The target is YloU, an alkaline shock family protein from Actinomycetes. The site spans a helix, a neighbouring strand and the loops around them, with the C-terminal helix at one edge.

Target sequence: MSTIDQRHAPVNTEPMRQAFAHEAVVAMEADGDIRALGAAITVALCGHWEHDPPCPLAPHHTAAERFGAKIRLRVLFATDPAAEADVRGRIEGALARTGLNGPDGVTTRWQVHSARPSPVREDEAEHAERLVQA

Starting binder, a nanobody: QVQLQESGGGLVQAGGSLRLSCAASGTNFEILGGGWYRQAPGKERELVAGIFLFVPTKYADSVKGRFTISRDNAKNTVYLQMNSLKPEDTAVYYCAVILTYRRGGYYDDSYWGQGTQVTVSS

Co-folded model of the target and the binder:
Amino acid sequence: MSTIDQRHAPVNTEPMRQAFAHEAVVAMEADGDIRALGAAITVALCGHWEHDPPCPLAPHHTAAERFGAKIRLRVLFATDPAAEADVRGRIEGALARTGLNGPDGVTTRWQVHSARPSPVREDEAEHAERLVQA
Amino acid sequence: QVQLQESGGGLVQAGGSLRLSCAASGTNFEILGGGWYRQAPGKERELVAGIFLFVPTKYADSVKGRFTISRDNAKNTVYLQMNSLKPEDTAVYYCAVILTYRRGGYYDDSYWGQGTQVTVSS
């Protein structure tokens, strides 16, 4: 039951979403499918199929680049600042998994070498804004 | 940017089959996964089947063994094969897809189709 006092609650003027970045380095076998890392992160952030799009918690973009046996990951995400720690925990939890089974029955395996927050870079500003407005 | 075209719905007698298609058009992406949802009059939308690269395919209990979801990467299309249809399968069916952009890494973008009617007569 709504109270009369709540009719006068101030409009929240804080941004609902702000942009953040997280980066990681992952060891992966040469035959591993680098798409597995992005998929694991997306599953961890967006959950099951039962949510209406877009990703309710954090619209995001995962960039993955292979350098030999290592993959450099960069996750650009937009979320409520109050949820930033939750989102980062979910990203690190997804990366702490040892692997995922692919559609051909082949398991892609990896091990996290490092993961940490990173500032949004100046050359990412336009992309970050699209995620905020998603 | 990305547009979804759903097709394959229609009227069918109980026991019949239909194949729904959800084709994504646009540039520089790959489908990672997709789902089919349905909504019958007066009911909430429910997941029917979901397919996502690197996770087990999921089906609603009411359709297990009768429906099969699949993906054709070359055509950027997700399919729902519906066999042994029952009147209770009557609903508007919606597809949603999850995409990745090949050049920029991986995105969580979800796009919805406009829906296609499936009507199963007894």

Residues are numbered sequentially along each chain, without an antibody numbering scheme. All structures and outcomes here are computed from modelled interfaces, not measured. Each round makes substitutions in the incumbent, the best design so far.

## Round 1: CDR2 and CDR3

With Val55 to Phe and Tyr106 to Trp, predicted affinity rises sharply. The starting nanobody has no reliable placement on the target. Now Phe55 rests against target Ala39, Ala40, Val43, His48 and Leu100, while Trp106 covers target Gly38, Ala39 and Thr42 and forms a backbone hydrogen bond with Thr62. Small helix residues plausibly leave room for large rings. The pair is carried forward.

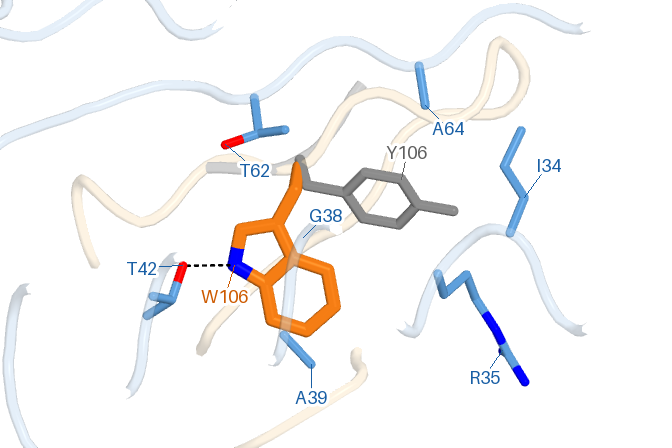
Tyr106 to Trp near target Gly38, Ala39 and Thr42, with the old side chain gray, the new one orange and target residues blue. Only one of the repeated predictions is pictured each time, with dashes for its possible hydrogen bonds; some don't hold up in repeat predictions, and the text doesn't count them.

## Round 2: CDR2

Phe52 to Trp, Phe55 to Asn and Pro56 to Arg give a large predicted loss in affinity. In the incumbent, both phenylalanines lie against target Ala39 and Val43, and the Pro56 backbone bonds to target His48. The variant cannot be placed reliably. Crowding, a polar amide on a greasy surface or a loosened loop could each contribute.

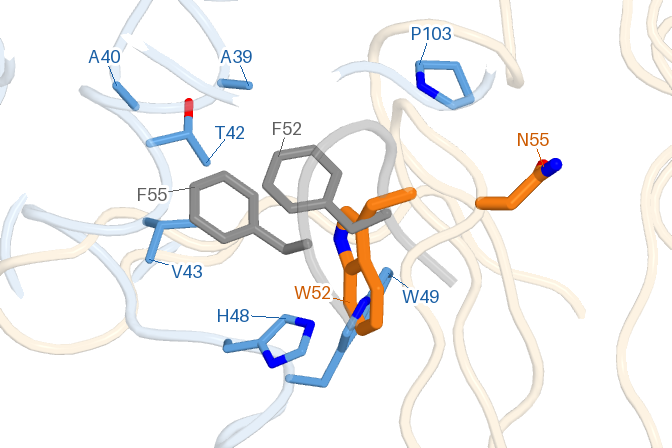
Phe52 to Trp and Phe55 to Asn, overlaid on the earlier pose near target Ala39, Val43 and Trp49.

## Round 3: CDR3

The set Thr100 to Ser, Asp108 to Ser and Asp109 to Glu is predicted to far outperform the incumbent. The pose shifts. Ser108 bonds through its backbone to target His61 and Thr62, where Asp108 paired with His60. Asp109 only grazed target Pro54, but the longer Glu109 hydrogen-bonds to His61 and His127 and touches Leu131. Ser100 gives up a faint contact with target Arg35. The new polar bonds probably explain the gain, and all three substitutions are kept.

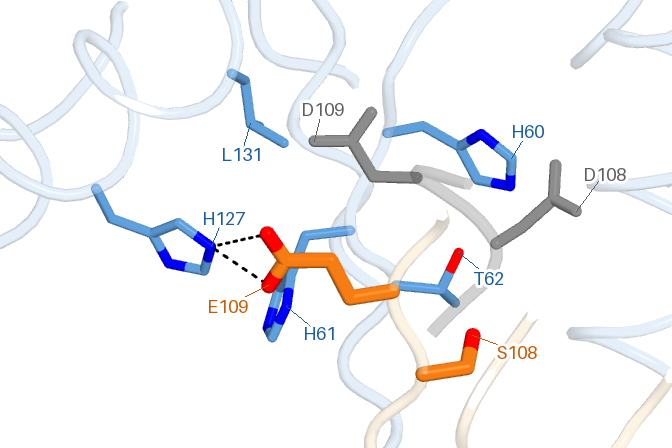
Asp108 to Ser and Asp109 to Glu near target His61, Thr62 and His127, with the old binder overlaid on the new pose.

## Round 4: CDR1 and CDR3

Glu30 to Gln with Tyr101 to Asn greatly reduces modelled binding. The salt bridge from Glu30 to target Arg35 becomes a hydrogen bond from a neutral amide, and Asn101 loses the tyrosine's light touch on target His61. Removing the charge may matter, although it is not tested alone.

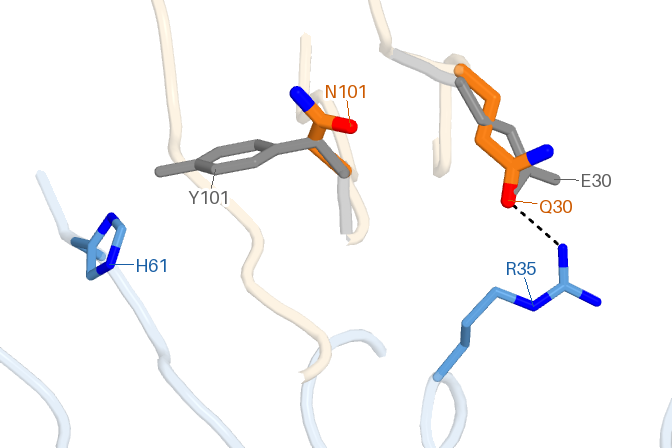
Glu30 to Gln and Tyr101 to Asn, with target Arg35 and His61.

## Round 5: CDR2 and CDR3

After Leu53 to His and Glu109 to Asp, predicted binding deteriorates markedly. His53 still meets target Pro103 but lets go of Arg35. Asp109 keeps the bond to target His61 and loses His127 and Leu131. The charge is unchanged, which suggests that reach counts at this position.

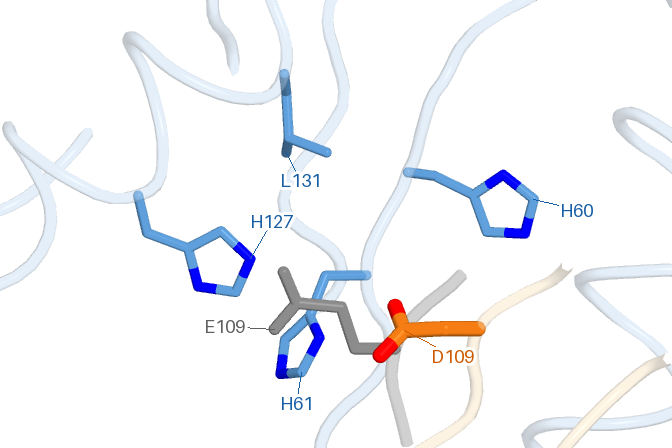
Glu109 to Asp near target His61, His127 and Leu131.

## Round 6: CDR2

Carrying Phe54 to Tyr and Phe55 to Met, the nanobody is expected to bind much more weakly than the incumbent. Tyr54 retains the ring's contacts between the target helix and Gly102 and Pro103, adding a hydrogen bond to Asp33. Met55 leaves target Ala39, Ala40 and Val43, only brushing Arg97 and Leu100, and the pose moves. The extra bond apparently cannot offset the lost packing.

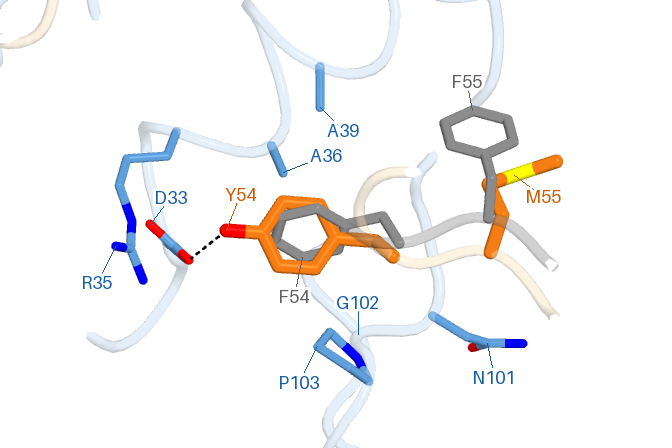
Phe54 to Tyr and Phe55 to Met, with target Asp33, Ala39 and Pro103.

## Round 7: CDR2 and CDR3

With Phe52 to Gly, Phe54 to Ile and Tyr107 to Arg, predicted affinity falls. Gly52 has no side chain to cover target Thr42, Val43 and Trp49. Ile54 holds the helix but misses target Leu100, Gly102 and Pro103. Arg107 trades a hydrogen bond with target Glu65 for one with His61. Reduced nonpolar contact is the likely cost.

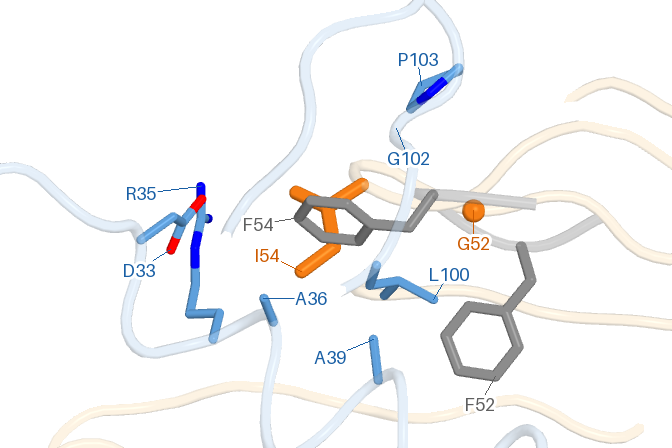
Phe54 to Ile and Phe52 to Gly, with target Ala36, Ala39 and Pro103.

## Round 8: CDR3

Ser108 to His and Ser110 to Glu bring a steep drop in computed affinity. The serines hydrogen-bond along the target strand from His60 to Thr62, largely through their backbones. Their replacements make only glancing contacts in a shifted pose. Larger side chains may stop the two backbones from approaching closely enough to pair.

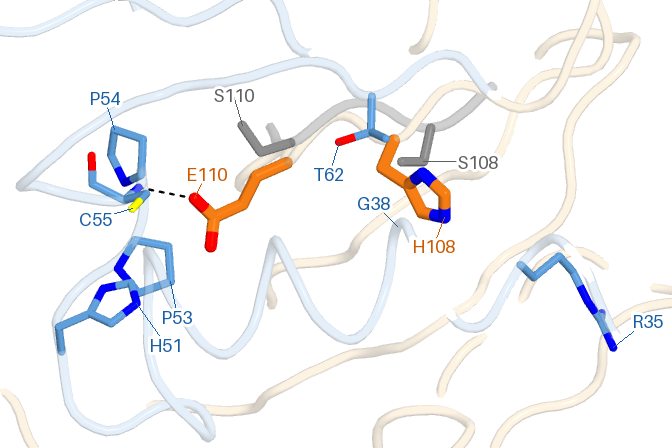
Ser108 to His and Ser110 to Glu, with target Gly38, Pro54 and Thr62.

## Round 9: CDR2 and CDR3

The pair Leu53 to Ala and Gly105 to Trp is predicted to fall far short of the incumbent. Ala53 loses target Arg35. Trp105 spreads over target Ala63, Ala64, Glu65 and Arg72, a region the glycine only skimmed. However, the pose shifts, separating Ser108 from target His61 and Glu109 from target His127. New surface seems to come at the expense of established contacts.

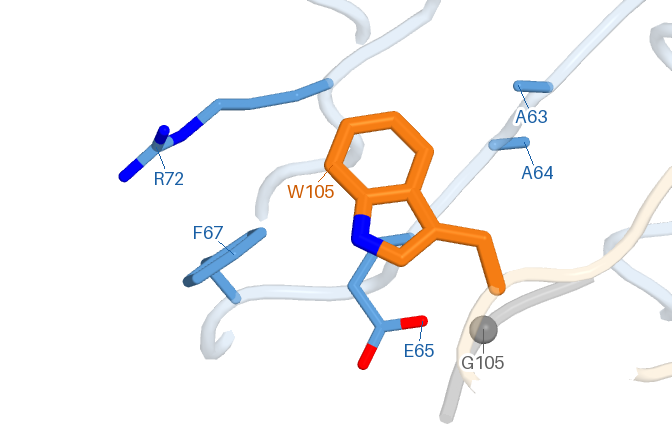
Gly105 to Trp near target Ala63, Ala64, Glu65 and Arg72.

## Round 10: CDR1 and CDR2

Gly34 to Pro with Phe55 to Leu cuts modelled binding substantially. Binder position 34 has no stable target contact either way, though proline could strain the loop. Leu55 reaches only target Val43 and Trp49, giving up Ala39, Ala40, Arg97 and Leu100. Being hydrophobic may not be enough without the ring's breadth.

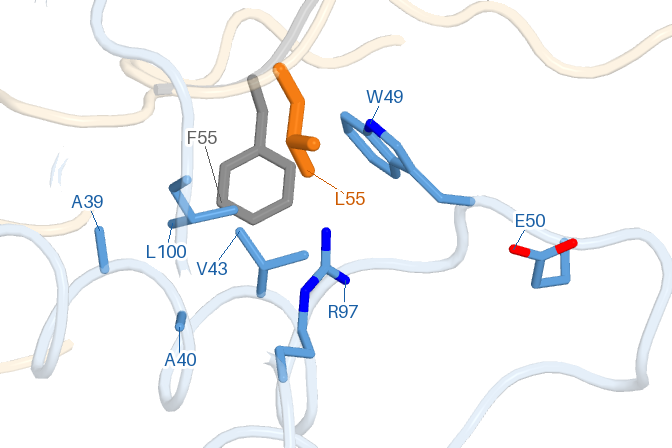
Phe55 to Leu among target Ala39, Val43, Trp49 and Leu100.

## Round 11: CDR2

Following Ile51 to Val and Phe52 to Leu, predicted binding improves over the incumbent. Binder position 51 just brushes target Trp49 before and after. Leu52 preserves the contacts with target Thr42, Val43 and Trp49 and adds Ala39, so the branched side chain may fit the helix more snugly. Both substitutions pass into the new incumbent.

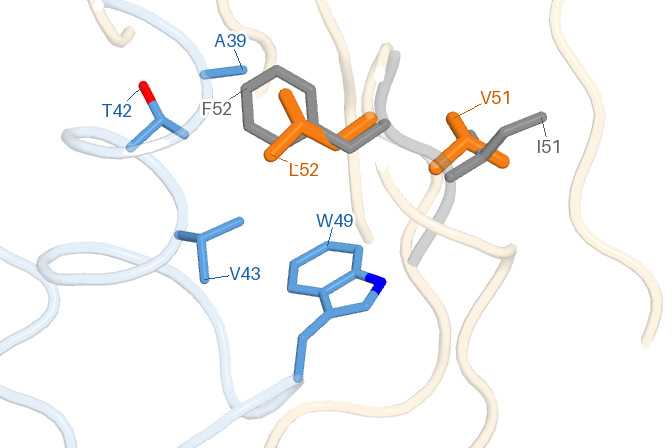
Phe52 to Leu and Ile51 to Val, with target Ala39, Thr42, Val43 and Trp49.

## Round 12: CDR2

The variant with Phe54 to Leu and Pro56 to Gln is expected to bind far more weakly. Phe54 bridges the target helix and the loop around Pro103, whereas Leu54 meets only Ala36. Gln56 loses the backbone bond to target Trp49, perhaps because proline held the binder loop in shape.

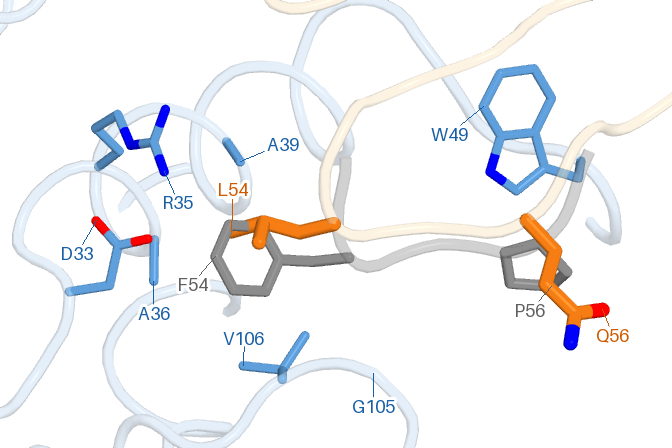
Phe54 to Leu and Pro56 to Gln, with target Ala36, Ala39 and Trp49.

## Round 13: CDR2 and CDR3

With Leu52 to Ser and Ser108 to Asn, predicted affinity decreases greatly. Small, polar Ser52 abandons the patch around target Val43. Asn108 keeps the pairing with target Thr62 but loses His61, bonding instead to the backbone of Arg35 as the pose changes. That new bond does not appear to compensate.

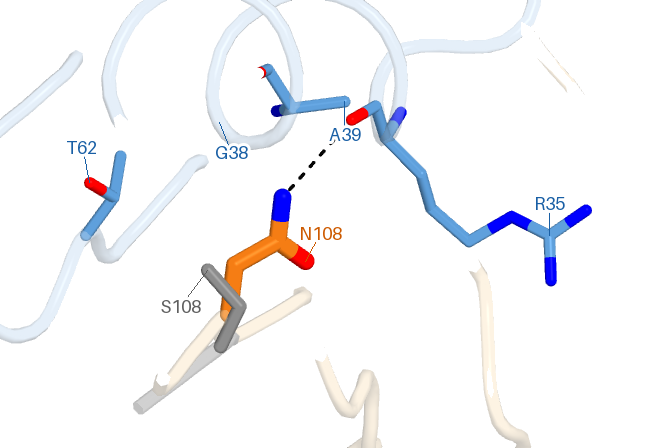
Ser108 to Asn near target Arg35, Gly38 and Thr62.

## Round 14: CDR3

Tyr107 to Leu and Ser108 to Gln produce a large computed loss in affinity. Leu107 touches target His61 and Ala63, as the tyrosine did. Gln108 bonds to the backbone of target Arg35 and Ala39 but loses His61. The pose shifts, and framework Tyr37 and Arg45 leave target Leu57. As with asparagine, reaching toward the helix may displace the whole binder.

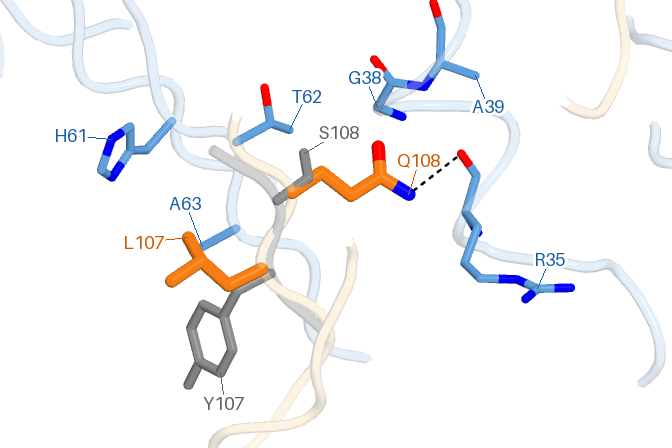
Ser108 to Gln and Tyr107 to Leu, with target Arg35, Ala39, His61 and Thr62.

## Round 15: CDR2 and CDR3

The set Leu52 to Phe and Ser100 to Thr is predicted to underperform the incumbent by a wide margin. Both restore starting residues. Phe52 stays on the target helix but loses Trp49, and the framework slides off target Leu57. Neither serine nor threonine at binder position 100 makes a lasting contact, so any effect there is probably indirect. The local contacts hardly explain so large a drop.

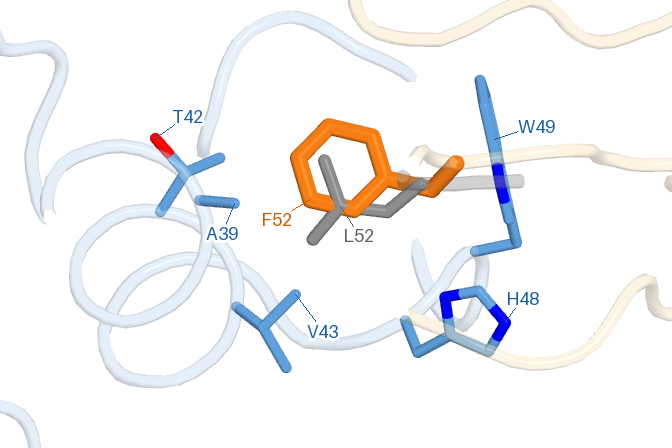
Leu52 to Phe near target Ala39, Thr42, Val43 and Trp49.

## Round 16: CDR2

Val51 to Ile with Phe55 to Ala reduces modelled binding. Ile51 loses a marginal contact with target Trp49. Ala55 only grazes target Val43, vacating the space that the ring filled between Ala39, Trp49 and Leu100. This lost packing is the likelier cause.

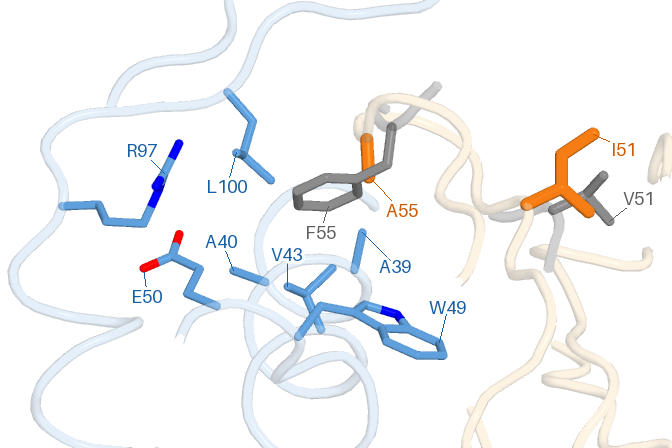
Phe55 to Ala and Val51 to Ile, with target Val43, Trp49 and Leu100.

## Round 17: CDR2 and CDR3

After Phe55 to Tyr and Glu109 to His, predicted binding worsens considerably. In a shifted pose, Tyr55 keeps target Ala39, Val43 and Leu100 and gains His48, but loses Ala40, Trp49 and Arg97. His109 touches only target Ala134, forfeiting the bonds to His61 and His127. Either the added hydroxyl or the missing carboxylate could be responsible.

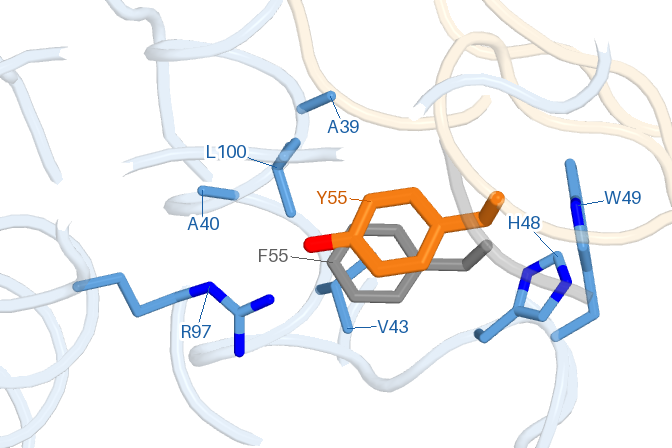
Phe55 to Tyr among target Ala39, Val43, His48 and Leu100.

## Round 18: CDR2

Carrying Leu52 to Val, Phe54 to His and Lys58 to Tyr, the nanobody is expected to bind much less strongly. The shorter Val52 retains only target Val43. The more polar His54 leaves the helix and skims target Asn101 to Pro103. Tyr58 lies against target Trp49 as the lysine did, so the first two substitutions are the likelier culprits.

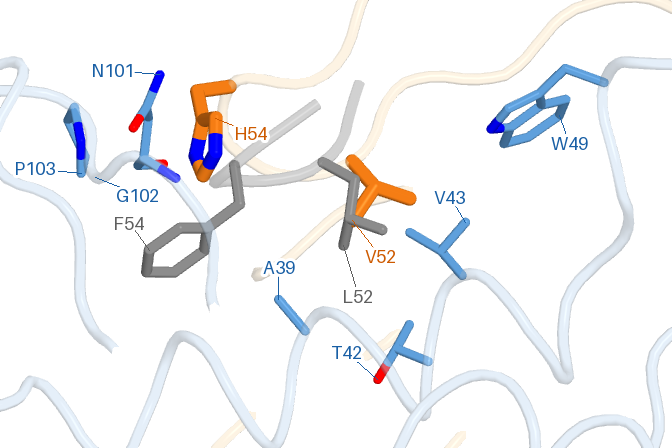
Phe54 to His and Leu52 to Val, with target Ala39, Val43 and Pro103.

## The resulting design

The best design overall comes from round 11. Its interface is modelled with confidence, and its predicted binding far exceeds that of the start. It carries Ile51 to Val, Phe52 to Leu, Val55 to Phe, Thr100 to Ser, Tyr106 to Trp, Asp108 to Ser and Asp109 to Glu.

Final sequence: QVQLQESGGGLVQAGGSLRLSCAASGTNFEILGGGWYRQAPGKERELVAGVLLFFPTKYADSVKGRFTISRDNAKNTVYLQMNSLKPEDTAVYYCAVILSYRRGGWYSESYWGQGTQVTVSS

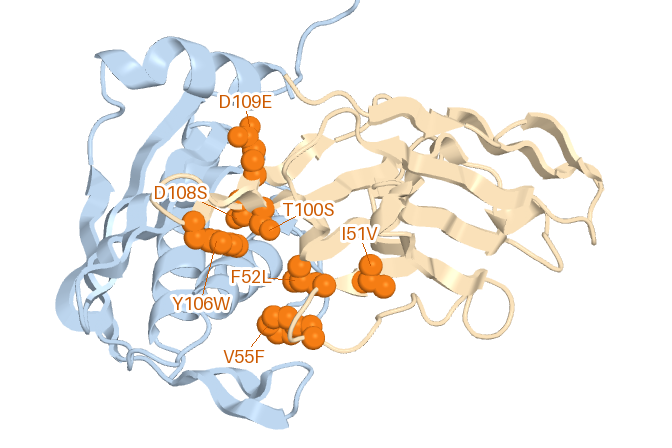
The final complex, with the target pale blue, the binder pale orange and side chains that differ from the start as orange spheres.

## What this target wants

The predictions favor a nonpolar CDR2 covering the target helix. Leu52 suits target Thr42, Val43 and Trp49, and Leu53 meets Arg35 and Pro103. Phe54 spans target Ala36 to Pro103, while Phe55 fills the space between Val43 and Leu100. Pro56 supplies a backbone bond to target Trp49.

In CDR3, they favor a large ring at 106 over target Gly38, small serines at 108 and 110 along the strand, and a glutamate at 109 long enough to reach both target His61 and His127. Framework Tyr37, Arg45 and Trp112 complete the interface at target Leu57.

The predictions argue against shrinking or adding polarity to the CDR2 hydrophobes, apart from the change to leucine at 52. They also disfavor bulk at 108 and new contacts that displace existing ones. Because substitutions are always tested in groups, each single-position preference remains an inference.